User: How can an antibody grip a surface where greasy side chains and prolines lie among positive charges? My target is a bacterial putative Se/S carrier protein-like domain-containing protein.

Target: MKEEQAASYGVVLFQSISGALRAEKLLKKQGIDHKLIPVPRHLSSDCGVCLRFLNQNESQIRKTLSGKVEIQSICPL

Starting Fv: VH: QVQLVQSGAEVKKPGASVKVSCKASGYTFTDYTINWVRQAPGQGLEWMGEIVPLIGITYYDEKFQGRVTMTRDTSISTAYMELSRLRSDDTAVYYCARDEEGGDFSFAYWGQGTTVTVSS VL: DIQMTQSPSFLSASVGDRVTITCRASQSISNDLAWYQQKPEKAPKRLIYKASTLQSGVPSRFSGSGSGTEFTLTISSLQPEDFATYYCQQYKSDKPTFGQGTKLEIK

Folding the sequences together gives this model.
Amino acid sequence: MKEEQAASYGVVLFQSISGALRAEKLLKKQGIDHKLIPVPRHLSSDCGVCLRFLNQNESQIRKTLSGKVEIQSICPL
Amino acid sequence: QVQLVQSGAEVKKPGASVKVSCKASGYTFTDYTINWVRQAPGQGLEWMGEIVPLIGITYYDEKFQGRVTMTRDTSISTAYMELSRLRSDDTAVYYCARDEEGGDFSFAYWGQGTTVTVSS
Amino acid sequence: DIQMTQSPSFLSASVGDRVTITCRASQSISNDLAWYQQKPEKAPKRLIYKASTLQSGVPSRFSGSGSGTEFTLTISSLQPEDFATYYCQQYKSDKPTFGQGTKLEIK
Repeated sequence: MKEEQAASYGVVLFQSISGALRAEKLLKKQGIDHKLIPVPRHLSSDCGVCLRFLNQNESQIRKTLSGKVEIQSICPL
Repeated sequence: QVQLVQSGAEVKKPGASVKVSCKASGYTFTDYTINWVRQAPGQGLEWMGEIVPLIGITYYDEKFQGRVTMTRDTSISTAYMELSRLRSDDTAVYYCARDEEGGDFSFAYWGQGTTVTVSS
Repeated sequence: DIQMTQSPSFLSASVGDRVTITCRASQSISNDLAWYQQKPEKAPKRLIYKASTLQSGVPSRFSGSGSGTEFTLTISSLQPEDFATYYCQQYKSDKPTFGQGTKLEIK
């Protein structure tokens, strides 16, 4: 049985809420599926929200945010 | 223990608006999303949208986009759902529900429900 | 949207019976599936999440199985308090959707 990696989610962690909100705006403008969610307990970040995305879109996420929003890390959900 | 307590029943005329409140207790309000789900008489469950209380961002089902507004007041751990331009098929029980952490959007905790009746 | 279809829509059974309710998703949802019990004039109560994980405080006669597109809820020995409507719900996508429900009547 193959893992469903393409349908799995990752999260972008941020240093600040303002960074998370800017990322949300940029991804909405680009039409990339995303959602801000509360940071899960198995993760930690400098703010209490993170951006959830479909793993298949990770390269688009990185490209869209690169140089525009400071991120803490990108990790599996 | 986690509790979600909703405001009382409402009777409205077509064209009016309704605002339902959902007061949370027993957990850190800003750590989880609040979701709104409705159920028309004799019918199934229909997700309407959600709010992330820490920052106030909302995500609505397209069916309700333009008519629903979800808000919160973190100082009193309360979420609100306002539905405007009511019509008779908006008659339903409206529930607030809390998700689980980690992006698990199934709902372990539910409010008691608020009956909204829209009649001409 | 991911459509959830339950069968049967109605189920009538006797105390002590083993009952099975099925839920089919229109596309793979992995194991992101919950089951709810709803009694008349009450809010839904989550019984199972992650397809097979029993909610704390839920009797062990309830069990869930399946992954991908087909899921089952089983009540191994039906009790009178199990009279209710049962819903499945997927939470794989950003928009959670529910099955239409299965009304279980006890004879």

Expert: It has to cover the nonpolar patches while leaving the charges paired or in water. Numbering each chain sequentially, heavy chain (HC) residues meet target Ile17, Leu36, Pro38 and Val49. HC Glu50 pairs with target Lys35, and light chain (LC) Asp94 with target Arg52. All structures and binding effects here are computed predictions, not laboratory measurements.

User: HC Leu54 rests on target Ile17, Gly48 and Val49, while HC Glu101 touches target Arg41 and hydrogen-bonds to its backbone. Does HC L54V/E101R leave binding unchanged?

Expert: Yes, predicted binding is about the same, so the start remains the current lead. The valine keeps only target Val49, and the arginine bonds to the backbone of target Val39. The swaps may be harmless or may offset each other.

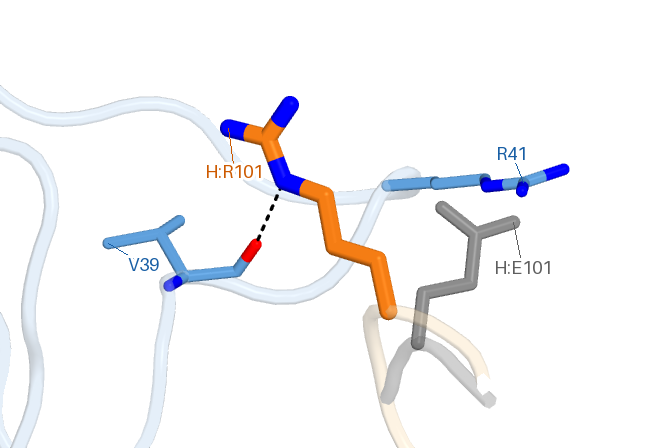
HC E101R near target Val39 and Arg41, with the old side chain gray, the new one orange and target residues blue. Each close-up shows one of several predicted models, with close polar atoms joined by dashes; some don't hold up in repeat predictions, and the text doesn't count them.

User: HC Gly102 grazes target Pro40. Should HC G102P be considered a downgrade from the current lead?

Expert: No, a predicted upgrade, and it becomes the current lead. The proline lies against target Pro38, Val39 and Pro40. Its ring probably supplies matching nonpolar surface while stiffening CDR-H3.

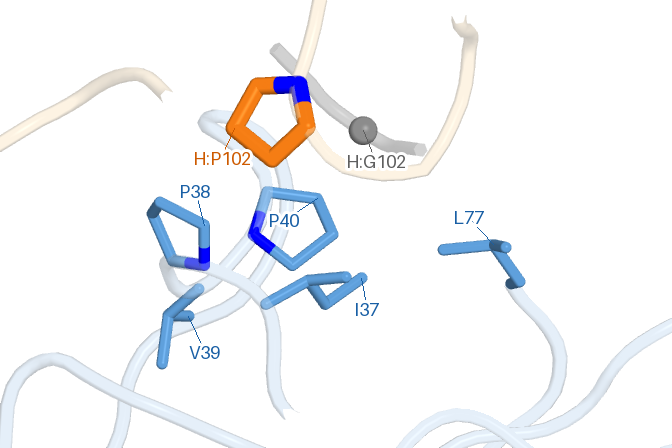
HC G102P with target Pro38, Val39 and Pro40.

User: HC Tyr59 in CDR-H2 leans on target Lys35 and hydrogen-bonds to the Leu36 backbone. Will HC Y59R let the binder engage more strongly?

Expert: No, far less strongly in the prediction, and no reliable bound arrangement emerges. Replacing an aromatic ring with a positive charge beside target Lys35 plausibly costs packing and adds repulsion.

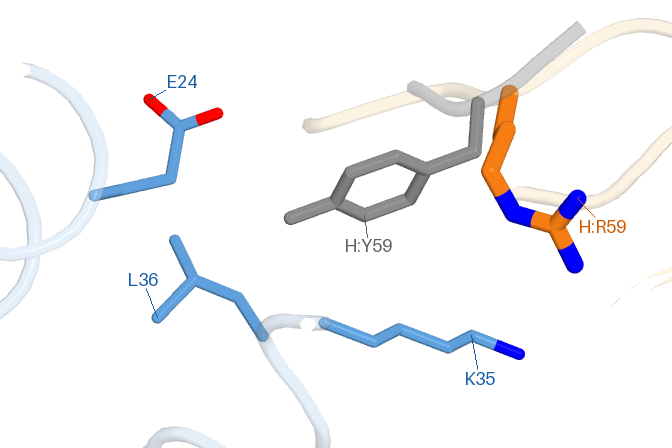
HC Y59R with target Glu24, Lys35 and Leu36.

User: HC Pro102 covers target Pro38 through Pro40. LC Asp94 pairs with target Arg52 and meets Lys35 through packing and a backbone hydrogen bond. With HC P102L/LC D94T, is binding tightened or loosened?

Expert: Greatly loosened, by the look of the model. This candidate cannot be placed with confidence, so its contacts are unknown. Losing the ring, the charge or both could be responsible.

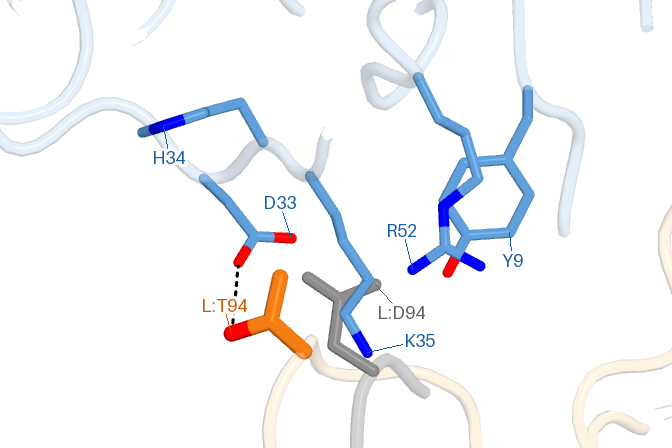
LC D94T with target Tyr9, Lys35 and Arg52.

User: In the current lead, HC Leu54 touches target Gly48 and Val49, with HC Pro102 on the proline-rich stretch. Does HC L54Y/P102L weaken or strengthen the grip?

Expert: It sharply weakens the predicted grip, again leaving no trustworthy pose. Tyrosine might crowd its patch, or leucine might unsettle CDR-H3.

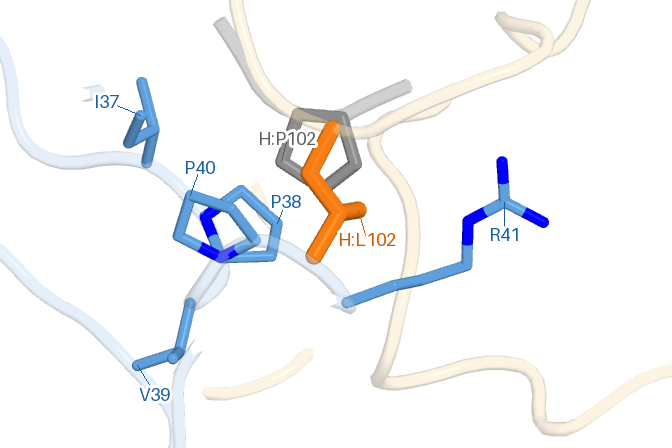
HC P102L with target Ile37 through Arg41.

User: HC Ile57 lies against target Glu24 and Leu36, and HC Pro102 sits as before. What verdict would you give HC I57L/P102L?

Expert: Very unfavourable; computed binding drops steeply, with no dependable placement. Every candidate carrying HC P102L fares this way, which casts suspicion on that swap, although it never appears alone.

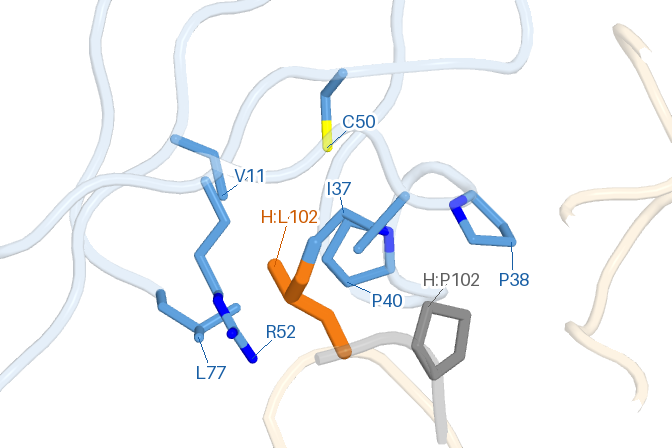
HC P102L with target Ile37, Pro38, Pro40 and Arg52.

User: HC Asp31 skims target Pro38, and HC Glu101 holds target Arg41. Does HC D31R/E101Y leave binding unchanged?

Expert: Yes, essentially unchanged as modelled, so the current lead stays. The tyrosine spreads over target Pro40, Arg41 and His42, hydrogen-bonding to the latter two. The new arginine touches target Arg41, where repulsion may cancel any gain.

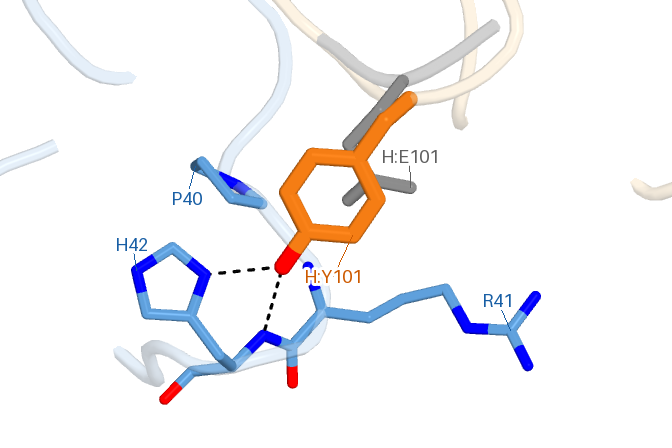
HC E101Y with target Pro40, Arg41 and His42.

User: LC Asp94 in CDR-L3 engages target Lys35 and Arg52. Should LC D94Y count as a downgrade?

Expert: Yes, a predicted downgrade. The tyrosine only brushes target Tyr9, Lys35 and Arg52. The salt bridge and backbone hydrogen bond are gone, suggesting that a small acid suits this positive patch better than a bulky neutral ring.

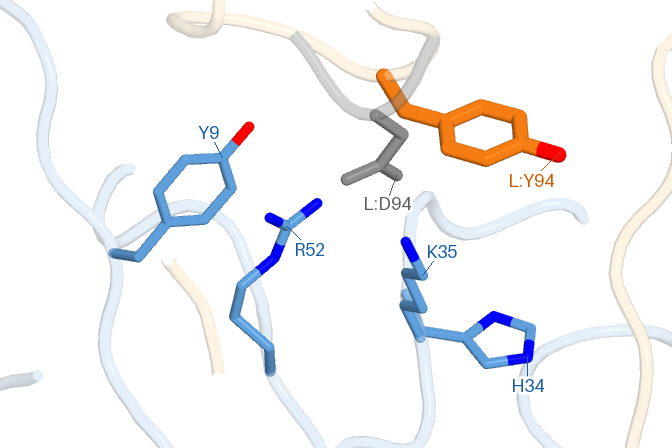
LC D94Y with target Tyr9, Lys35 and Arg52.

User: HC Tyr32 in CDR-H1 just reaches target Pro38 and Arg41. Will HC Y32N make the binder engage more strongly?

Expert: No, about as strongly by prediction, and the swap is not kept. Asparagine still grazes target Pro38, so the ring apparently contributes little in this setting.

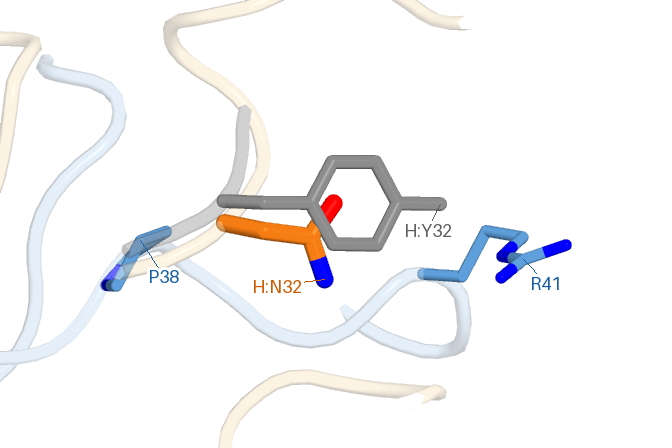
HC Y32N with target Pro38 and Arg41.

User: LC Lys95 has no lasting contact with the target. With LC K95P, is binding tightened or loosened?

Expert: Tightened, going by the model, and this becomes the current lead. The proline makes no steady contact either, but neighbouring LC Asp94 trades its packing and backbone bond with target Lys35 for a salt bridge. HC Thr33 eases off target Pro38. Proline may act indirectly, shaping CDR-L3 or removing a positive charge beside the acid.

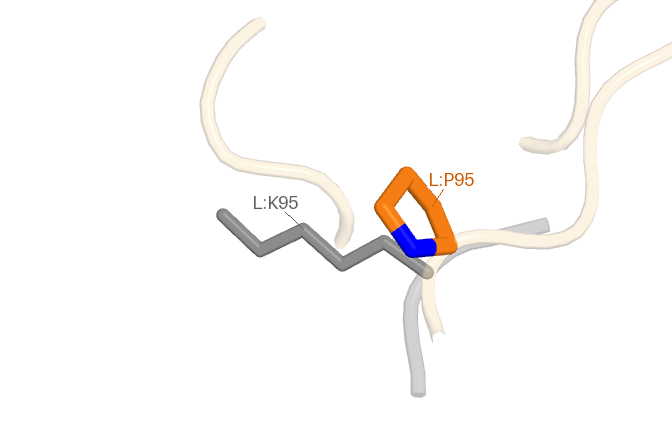
LC K95P, with no target residue near enough to draw.

User: HC Tyr32 skims target Pro38 and Arg41, and HC Glu101 rests on that same arginine. Does HC Y32R/E101L weaken or strengthen the grip?

Expert: It weakens the expected grip greatly. The new arginine sits close to target Arg41, and the leucine finds no stable partner. Adding a positive charge while removing an acid probably makes this region repulsive, though neither swap is isolated.

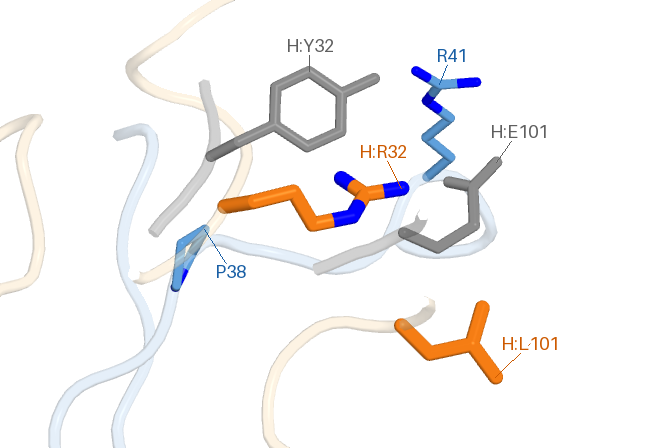
HC Y32R/E101L with target Pro38 and Arg41.

User: HC Phe105 in CDR-H3 presses against target Ile37 and Arg52. What is your verdict on HC F105Y?

Expert: Neutral; predicted binding is flat, and the current lead stands. The tyrosine gives up that packing and hydrogen-bonds to target Lys35, while HC Glu101 gains contact with target Pro40 and a bond to His42. It looks like an even trade.

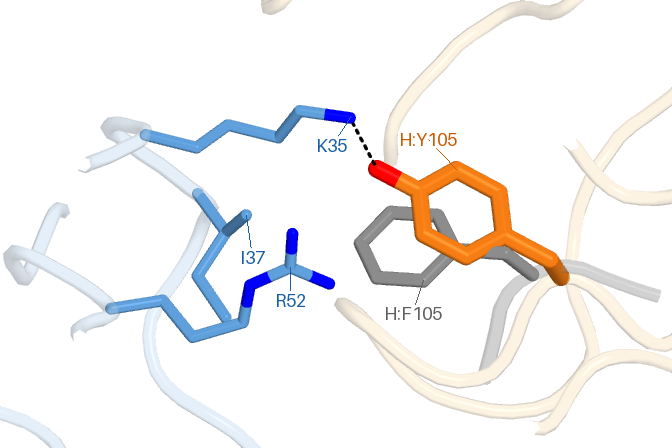
HC F105Y with target Lys35, Ile37 and Arg52.

User: HC Thr33 now hardly reaches target Pro38. Does HC T33S leave binding unchanged?

Expert: Yes, computed binding holds level, and the swap is not adopted. Serine makes the same glancing contact, so the missing methyl seems to matter little here.

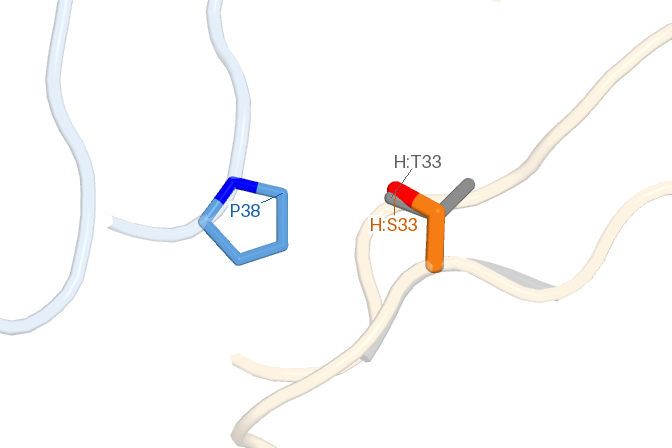
HC T33S with target Pro38.

User: HC Asp31 now forms a salt bridge with target Arg41, and HC Gly103 brushes target Ile37 and Leu77. Is HC D31S/G103L a downgrade?

Expert: Yes, a downgrade in the model. The leucine contacts target Ile37, Pro40, Arg52 and Leu77, and HC Thr33 settles back on target Pro38, which the serine merely grazes. The lost salt bridge, or strain from replacing glycine, may outweigh the added packing.

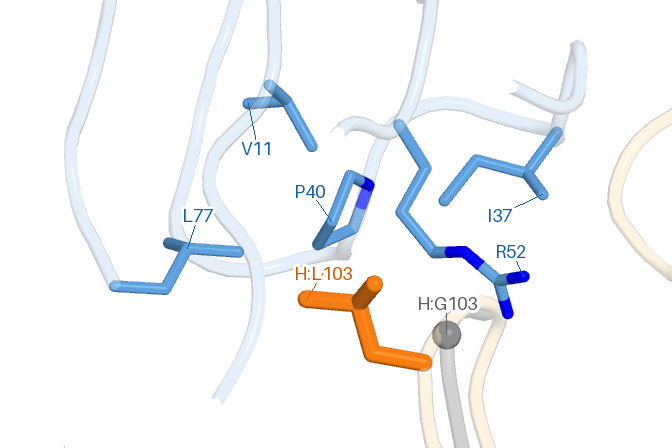
HC G103L with target Ile37, Pro40, Arg52 and Leu77.

User: HC Tyr59 still lies along target Lys35 and bonds to the Leu36 backbone. Will HC Y59Q give stronger engagement?

Expert: No, predicted engagement is much weaker. Glutamine hydrogen-bonds to target Lys35 but reproduces neither tyrosine interaction. HC Phe105 also leaves target Ile37 and Arg52, though HC Tyr32 gains target Arg41. Since both neutral glutamine and charged arginine fare poorly, tyrosine's shape and hydroxyl placement probably matter.

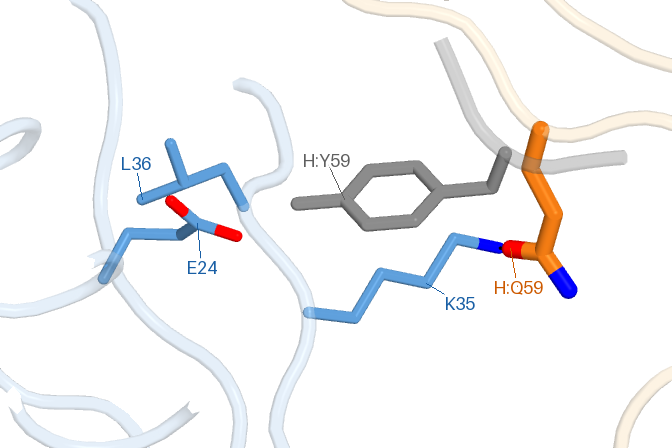
HC Y59Q with target Glu24, Lys35 and Leu36.

User: HC Thr33 skims target Pro38, and HC Phe105 meets target Ile37 and Arg52. With HC T33S/F105Y, is binding tightened or loosened?

Expert: Tightened, according to the prediction, making this the current lead even though each swap alone is neutral. The serine still skims target Pro38, and the tyrosine bonds to target Lys35. HC Tyr32 settles on target Arg41, while HC Glu101 gains target Pro40 and a bond to the His42 backbone.

In exchange, packing is lost between HC Glu50 and target Lys35 and between HC Ile57 and target Glu24, as is the backbone bond from LC Lys92 to target Tyr9. The smaller serine may let the loops adjust around the tyrosine, but the contacts do not clearly explain the gain.

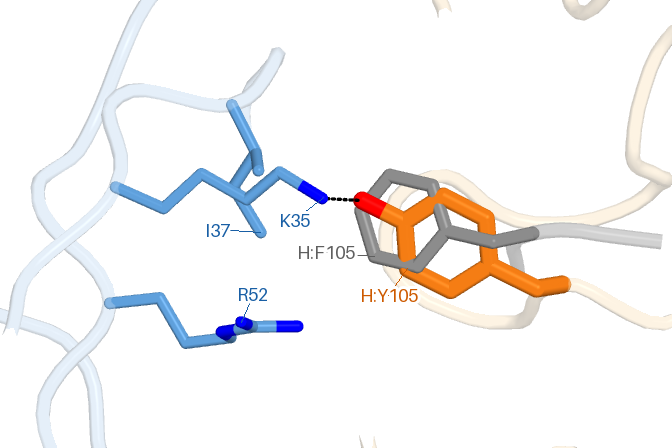
HC F105Y with target Lys35, Ile37 and Arg52.

User: LC Ser28 in CDR-L1 bonds backbone to backbone with target Glu4 and Ala6. Does LC S28L weaken or strengthen the grip?

Expert: Neither, the modelled grip is essentially unchanged, so serine stays. Leucine rests on target Gln5 instead, perhaps making up for the lost hydrogen bonds.

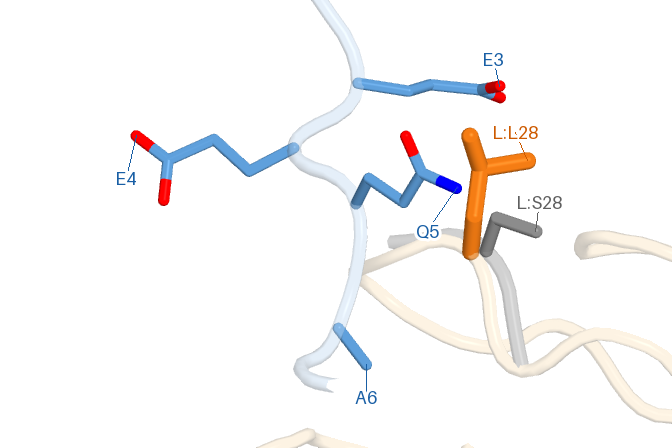
LC S28L with target Glu4, Gln5 and Ala6.

User: HC Tyr105 bonds to target Lys35, and LC Ser28 to target Glu4 and Ala6. What verdict would you give HC Y105F/LC S28I?

Expert: Unfavourable; predicted binding goes down. The isoleucine touches target Glu4 without the backbone bonds, and the phenylalanine returns to target Ile37 and Arg52. HC Glu50 and Ile57 recover their packing, while HC Tyr32 and Glu101 lose their recent gains. Undoing the serine and tyrosine combination is a plausible cause, but the isoleucine may contribute.

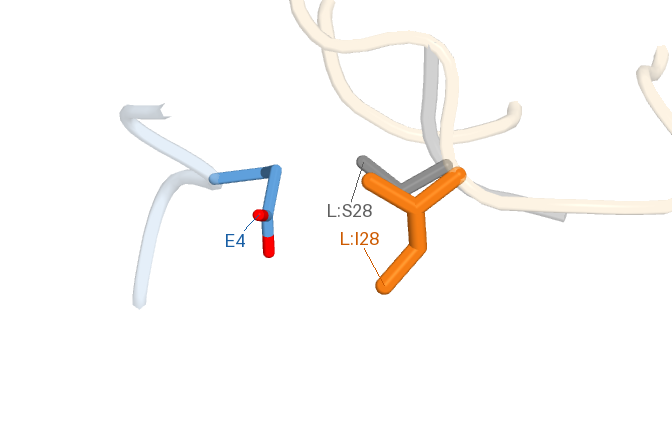
LC S28I with target Glu4, the old binder laid onto the new pose.

User: Which candidate ranks highest overall?

Expert: The one carrying HC T33S/G102P/F105Y and LC K95P. It is predicted to bind far better than the start, with a confidently modelled interface.

Its sequence: VH: QVQLVQSGAEVKKPGASVKVSCKASGYTFTDYSINWVRQAPGQGLEWMGEIVPLIGITYYDEKFQGRVTMTRDTSISTAYMELSRLRSDDTAVYYCARDEEPGDYSFAYWGQGTTVTVSS VL: DIQMTQSPSFLSASVGDRVTITCRASQSISNDLAWYQQKPEKAPKRLIYKASTLQSGVPSRFSGSGSGTEFTLTISSLQPEDFATYYCQQYKSDPPTFGQGTKLEIK

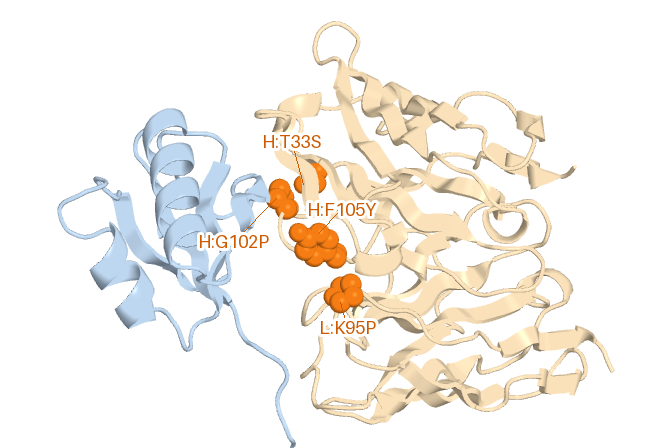
The whole final complex, with the target pale blue, the binder pale orange and side chains that differ from the start as orange spheres.

User: What does this target want from a binder?

Expert: The predictions favour a nonpolar centre bordered by acids. HC Val52, Leu54, Ile55 and Ile57 cover target Ile17, Leu36, Pro38 and Val49. Tyrosine at HC 59 fits target Lys35 and the Leu36 backbone, and proline at HC 102 matches target Pro38 through Arg41. Around them, HC Asp31 and Glu101 attend to target Arg41, HC Glu50 to target Lys35, and LC Asp94 to target Lys35 and Arg52. Proline at LC 95 is favoured without steady contact, as are serine at HC 33 and tyrosine at HC 105 when they come together.

They argue against replacing HC Tyr59 or putting a bulky neutral ring at LC 94. Less certainly, because those swaps come paired with others, they also discourage leucine at HC 102 and stripping acids from around target Arg41 without supplying other polar contacts.